A nanobody against a nuclear transport factor 2 family protein

A tryptophan, set in a strand near a methionine and a leucine, was the most distinctive residue of this site on a nuclear transport factor 2 family protein from Streptomyces inhibens. Beside that nonpolar patch ran a largely polar helix that ended in a pair of glycines. All structures and binding effects here are model predictions, and experiments might show otherwise.

Target sequence: MAVDIDQFVDRYIAVWNEPDPVARRRRIAEVWAADAVELTPEARYQGLEALEERVTSAHNQLVRDGGHLFRSAGDATAHHGAVSFTTHMIPAAGGAIAWTGRTFATLDEDRRIRYEYQFTVDLTKAPA

Starting nanobody: EVQLVESGGGLVQAGGSLRLSCVASGITGGIYFMAWYRQPPGNERDWVATIIRDYIRFADSVKGRFTVSRDNAKNTLYLQMNSLEPEDTATYYCWDFFRHIWGQGTLVTVSS

Predicted complex (target, then binder):
Amino acid sequence: MAVDIDQFVDRYIAVWNEPDPVARRRRIAEVWAADAVELTPEARYQGLEALEERVTSAHNQLVRDGGHLFRSAGDATAHHGAVSFTTHMIPAAGGAIAWTGRTFATLDEDRRIRYEYQFTVDLTKAPA
Amino acid sequence: EVQLVESGGGLVQAGGSLRLSCVASGITGGIYFMAWYRQPPGNERDWVATIIRDYIRFADSVKGRFTVSRDNAKNTLYLQMNSLEPEDTATYYCWDFFRHIWGQGTLVTVSS
């Protein structure tokens, strides 16, 4: 169970880092259900075509051109067909974390994402 | 109806400065995770900068000459371009990560 969830998160992260558009499309279909919905703070993406456009644009702008990589924080947990995990975006050449996102997702019977909520985590806020 | 509108482009002599604006309209969450790109005549779009809250990363070709700032009250992202060179001639675009949208661009021409 825990090993499987770490592998799931690795496959999820690999989508965003995948430089080959054909392989990226294949990976998207392996991670998201055909009717999947991703909700970000500002937008809703439904279906594999919308997700491919979103992932491709983010990859091109942030990874390919912007010199970043996405990585797991290693904190994935899962129960009752839901998964929660944290992703960092870091400069590929090293340095401080540029962005942190927290994902909550529900999975279908084939362990593909059906609903995904993407949150931005503000790492500059200190605990009280 | 969410839109990004760039402005501030124009003709400038080499060594001069320009300040570009990118105004976001029809939004509710502010501008948070943005990028600047530019497209030289006859070429592909080139990355200029990534801006995420206080994190800012520039392409090597513009480091030390370009800076960015943000006015959240006006939902406006700024690109300050100093010590301009003819190679900086391009249409400049802003891009919003979460909304997955581009602006229409503003043309900057740097003459020698």

Residues are numbered sequentially along each chain, without an antibody numbering scheme. In the starting model, the nanobody's Phe33 lay against the target's Trp99, Met89 and Leu62. CDR2 covered the area around target His68, while CDR3 and part of the framework met the helix. Each variant was made from the best design so far, called the baseline, and compared with it.

The first variant combined Y32D in CDR1 with R57K in CDR2, and computed binding went down sharply. The binder's Tyr32 had rested on target Thr120, and its Arg57 had donated a hydrogen bond to the backbone of target Gly66. The variant could not be placed reliably. Either the exchange of a ring for a negative charge or the loss of the guanidinium group could have been responsible.

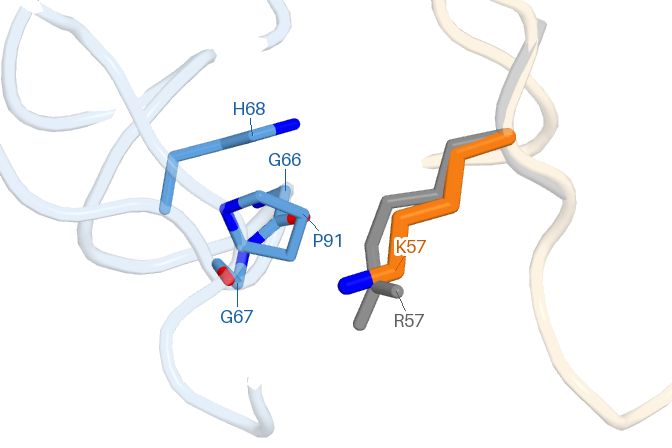
R57K is overlaid near target Gly66, Gly67, His68 and Pro91, with the old side chain gray, the new one orange and the target's residues blue. The close-ups each come from a single predicted structure, whose polar contacts are dashed; the description keeps to bonds found in a majority of the models.

With Y55H in CDR2 and H100Q in CDR3, predicted binding was greatly improved. The binder's Tyr55 had hydrogen-bonded to target His68 and touched Pro91 and Ala98, whereas the smaller histidine only leaned on His68. Its His100 had met target Tyr45, Arg54 and Ser57, whereas glutamine just grazed Tyr45. These thinner contacts do not explain the gain, but the whole nanobody also shifted. Its Phe33 reached target Ala98, Thr50 reached Gly66 and Ile52 reached His68, while its Tyr32 left target Thr120 and Phe33 left Leu62. The new seating may have been the advantage. Both mutations were carried forward, their separate effects unknown.

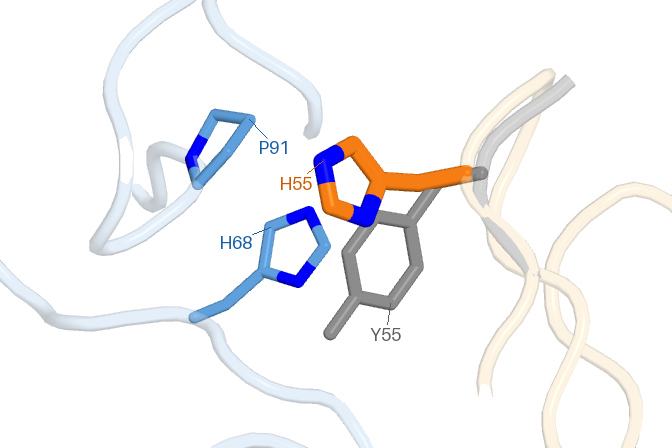
An overlay shows Y55H beside target His68 and Pro91.

Pairing I52H in CDR2 with R99F in CDR3 was strongly disfavored by the calculation. The binder's Ile52 had fitted against target His68 and Met89, and its Arg99 had brushed target Glu42. No dependable arrangement emerged for the variant. A polar ring may have suited the methionine poorly, or a positive charge may have been missed near the glutamate.

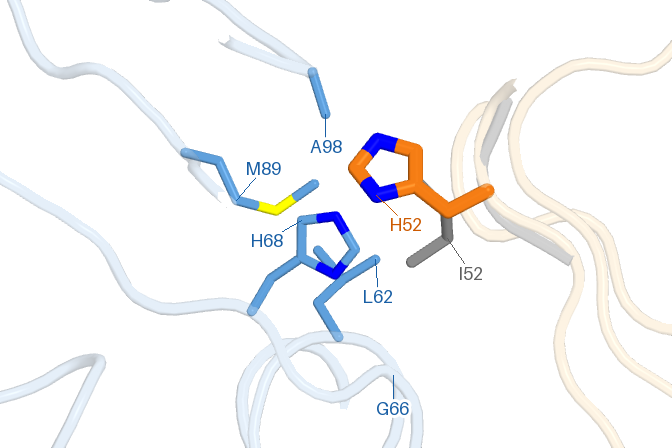
I52H is superposed among target Leu62, Gly66, His68, Met89 and Ala98.

R57Y in CDR2 made the nanobody much less likely to bind, by the model. In the baseline, this arginine lay across target Gly66 and Gly67 and hydrogen-bonded to the backbone of Arg64 and Asp65. With tyrosine, the binder's position became uncertain. The end of a helix exposes carbonyl oxygens, and a flexible, positive side chain with several donors probably served them better than a rigid phenol could.

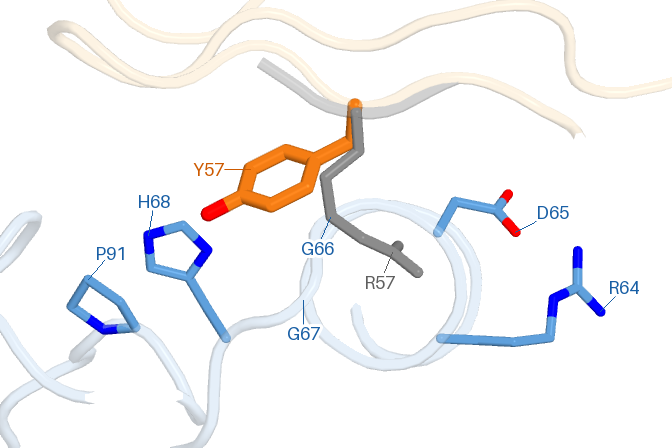
R57Y is overlaid by target Arg64, Asp65, Gly66 and Gly67.

The CDR3 double mutation R99K and Q100K underperformed badly in silico. The original arginine and glutamine had made only glancing contact with target Glu42 and Tyr45, respectively, and the variant yielded no trustworthy complex. Such light contacts do not account for so large a loss, although the added positive charge may have been unwelcome.

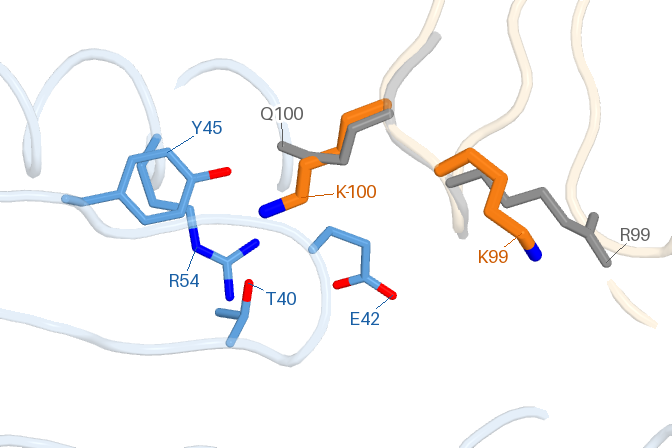
An overlay shows R99K and Q100K with target Thr40, Glu42, Tyr45 and Arg54.

For F97I in CDR3, computed binding went up. Phenylalanine had lain against Ala58, Gln61 and Leu62 of the target helix, and isoleucine kept Gln61 and Leu62. The binder's neighboring Phe98 now reached target Leu62 too, while its Trp95 lost its packing against Gln61. A compact hydrophobic residue may have let the loop settle better around the leucine. The mutation joined the baseline.

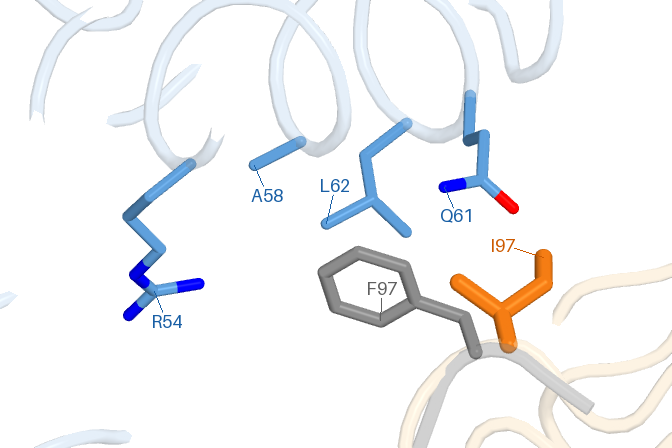
F97I is shown with target Arg54, Ala58, Gln61 and Leu62.

At the same position, I97D greatly reduced predicted binding. Where isoleucine had covered target Gln61 and Leu62, aspartate gave no reliable structure of the complex. Burying a carboxylate against leucine strips it of water without supplying a partner, which was the likely cost.

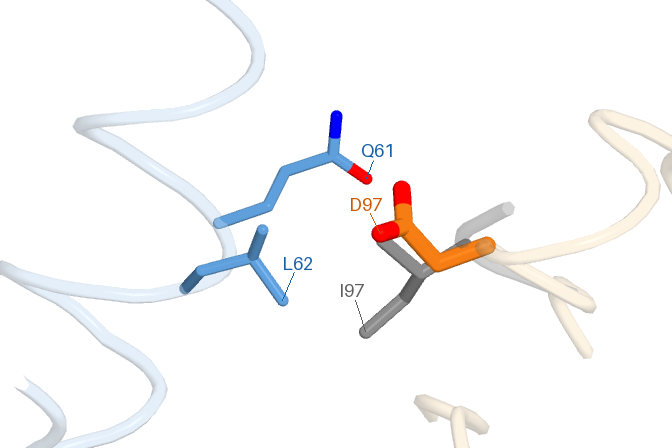
I97D is superposed beside target Gln61 and Leu62.

The CDR2 mutation I52Y was heavily disfavored by the calculation. By now the isoleucine was nestled among target Leu62, Gly66, His68 and Met89, where helix and strands met. The tyrosine variant found no convincing placement, suggesting that this recess could not take a long, flat side chain.

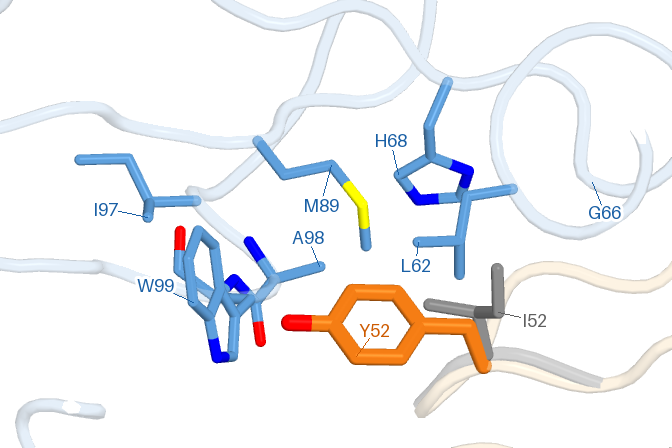
I52Y is overlaid among target residues including Leu62, Gly66, His68 and Met89.

T50K, also in CDR2, sent computed binding steeply down. Threonine had sat against target Gly66, and with lysine the model could not settle on a complex. Glycine lets a partner come very close to the backbone, so there was probably little room for a long, charged residue.

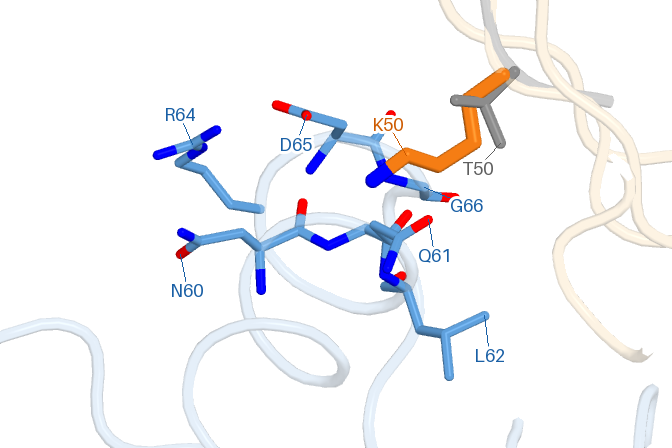
T50K is superposed near target Gln61, Leu62, Asp65 and Gly66.

With F33S in CDR1, the nanobody was less likely to bind, by the model. Phenylalanine had spanned target Met89, Ala98 and Trp99, but serine made no lasting contact. The binder's Phe98 picked up target Met89, while its Ile52 lost target Gly66. The rearrangement apparently could not replace an aromatic ring on the nonpolar patch.

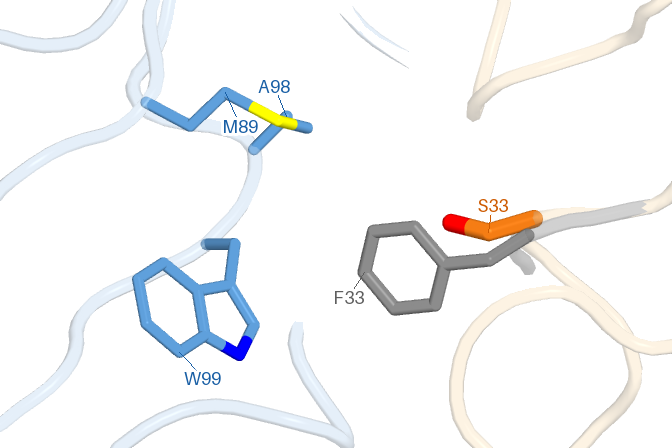
F33S is shown facing target Met89, Ala98 and Trp99.

H55N in CDR2 left predicted binding essentially unchanged. Histidine had touched target His68 and Pro91, and asparagine retained only His68. The proline contact therefore seemed to contribute little. The baseline kept its histidine.

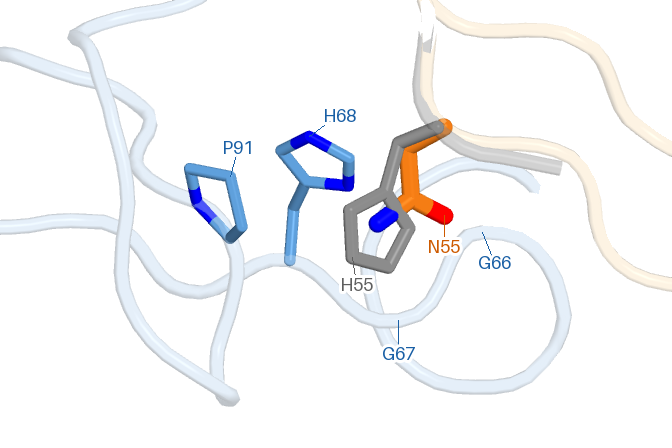
H55N appears with target Gly66, Gly67, His68 and Pro91.

The I52F variant underperformed by a wide margin in silico. Isoleucine's fit against target Leu62, Gly66, His68 and Met89 gave way to an uncertain placement of the binder. Because phenylalanine lacks tyrosine's hydroxyl and fared similarly, ring bulk or shape was a likelier problem at this CDR2 position than polarity. The earlier variant containing I52H was consistent with that reading.

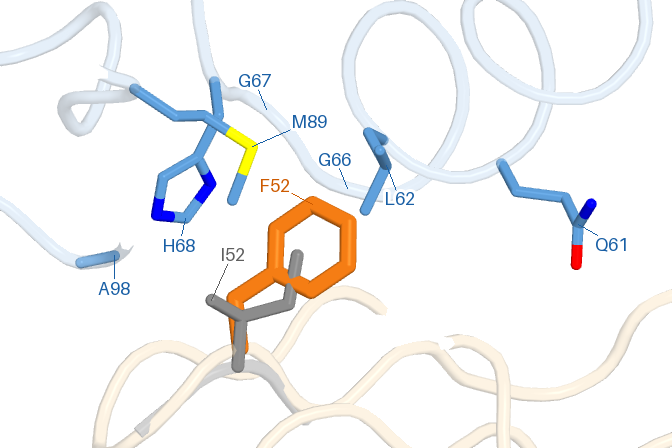
An overlay places I52F among target Leu62, Gly66, His68, Met89 and their neighbors.

W95L, at the base of CDR3, was favored by the calculation. Tryptophan had hydrogen-bonded to target Gln61, and leucine instead rested against it. The binder's Gln100 switched its hydrogen bond from target Tyr45 to Gln61, its framework Tyr37 gained one to target Asp65, and its Arg99 closed on target Glu42. Its Ile52 lost touch with target Gly66. Removing the bulky indole plausibly let the polar neighbors engage the helix. This variant became the baseline.

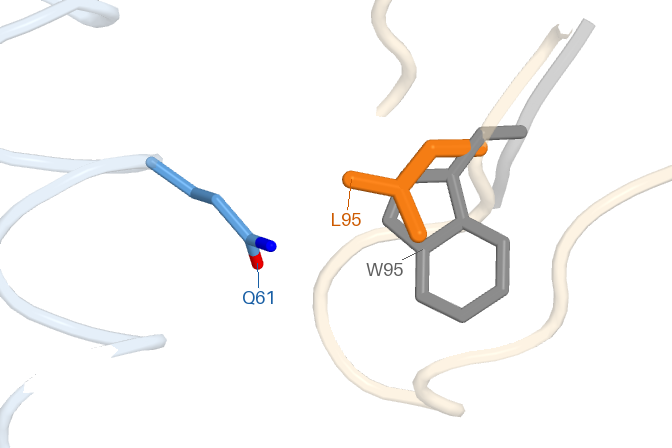
W95L is shown next to target Gln61.

After H55G in CDR2, computed binding stayed about level. Glycine gave up histidine's contacts with target His68 and Pro91, and the binder's Arg57 lost its hydrogen bond to the backbone of target Arg64. The side chain at position 55 thus appeared dispensable, though the mutation was not adopted.

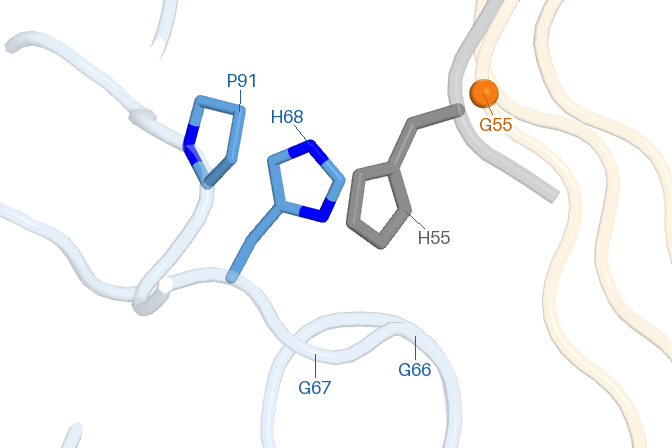
H55G is drawn with target Gly66, Gly67, His68 and Pro91.

On its own, R99K in CDR3 was neither favored nor disfavored by the calculation. Lysine lay against target Glu42 as arginine had, preserving a positive charge near the acid, and the baseline kept arginine. This cast suspicion on Q100K in the earlier pair, although the baseline had changed in between.

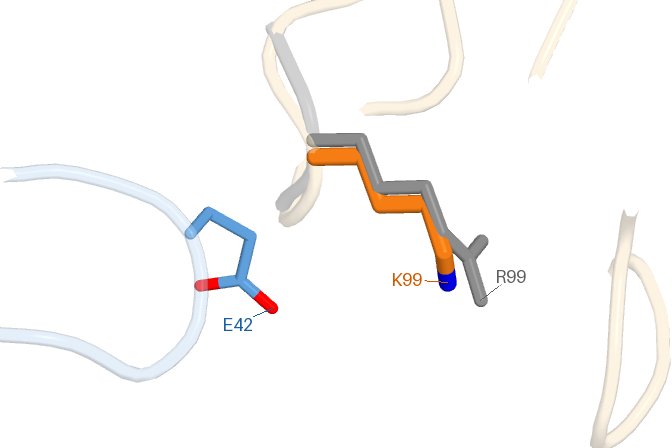
R99K is shown beside target Glu42.

Y32N in CDR1 made little difference to predicted binding. Neither side chain held a persistent contact with the target, so the position seemed to lie outside the shifted interface. The binder's Ile52 regained target Gly66 without evident benefit, and tyrosine was retained.

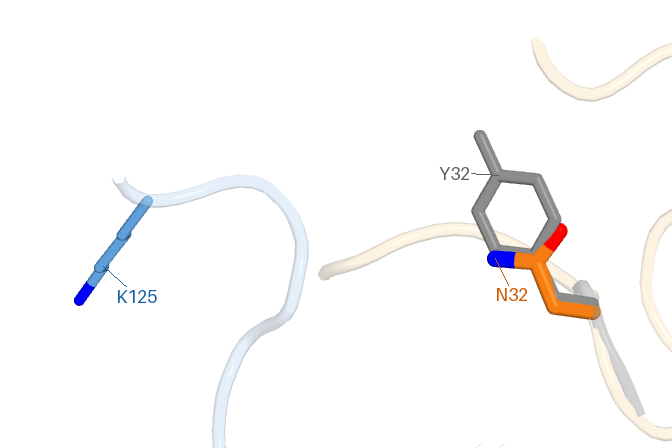
Y32N appears with target Lys125.

When H55M in CDR2 was combined with I97T in CDR3, computed binding went down. Methionine kept target His68 but lost Pro91, and threonine kept target Gln61 but lost Leu62. The binder's Phe33 and Arg53 made new contacts with target Leu123. Since position 55 had tolerated asparagine and glycine, poorer nonpolar cover of Leu62 was a plausible cause, but neither mutation was tested alone.

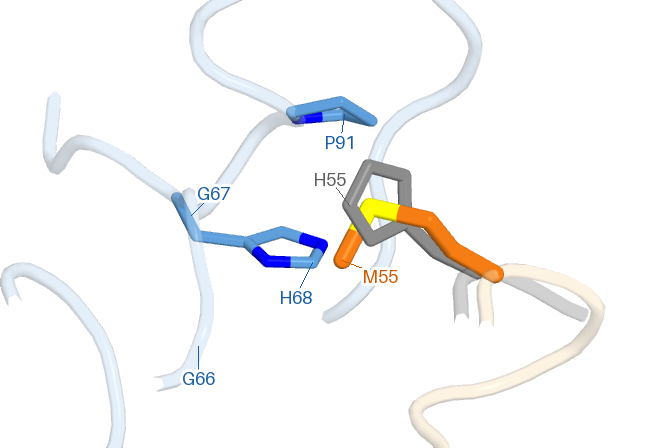
H55M is shown near target Gly66, Gly67, His68 and Pro91.

The CDR1 variant F33L underperformed in silico. Leucine only skimmed target Met89 and Ala98 and lost phenylalanine's contact with Trp99. Taken with the serine result, this suggested that the patch called for the reach and broad face of a ring as well as hydrophobicity.

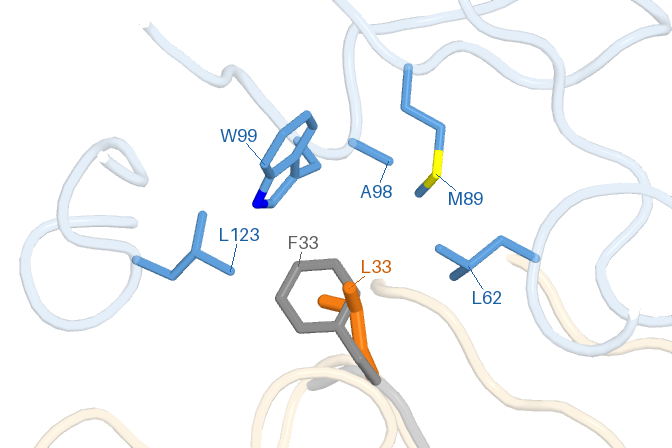
F33L is drawn with target Leu62, Met89, Ala98, Trp99 and Leu123.

The best design overall carried Y55H, W95L, F97I and H100Q. Its predicted binding was greatly improved over the starting nanobody, and its interface was modelled with confidence.

Final nanobody: EVQLVESGGGLVQAGGSLRLSCVASGITGGIYFMAWYRQPPGNERDWVATIIRDHIRFADSVKGRFTVSRDNAKNTLYLQMNSLEPEDTATYYCLDIFRQIWGQGTLVTVSS

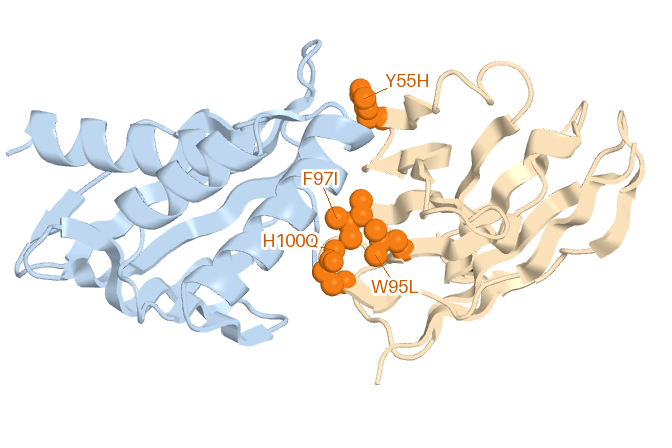
The whole final complex is shown with the target pale blue, the binder pale orange and the side chains that differ from the start as orange spheres.

Against this target, the predictions favored a binder that covered the nonpolar patch and fitted closely around the end of the helix. They preferred phenylalanine at binder position 33, over target Met89, Ala98 and Trp99, and isoleucine at 52, against target His68 and Met89. A small threonine at 50 suited target Gly66, and arginine at 57 suited the backbone of target Arg64 and Asp65. Along the helix, leucine at 95 and isoleucine at 97 were preferred to the original aromatics, together covering target Gln61 and Leu62. Hydrogen bonds from the binder's Tyr37 to target Asp65 and from its Gln100 to target Gln61 accompanied that fit.

In the final arrangement, binder positions 32 and 55 allowed some freedom, and 99 accepted either arginine or lysine. The predictions argued against rings at 52, lysine at 50, tyrosine at 57, a negative charge at 97 and smaller side chains at 33, and less certainly against lysine at 100.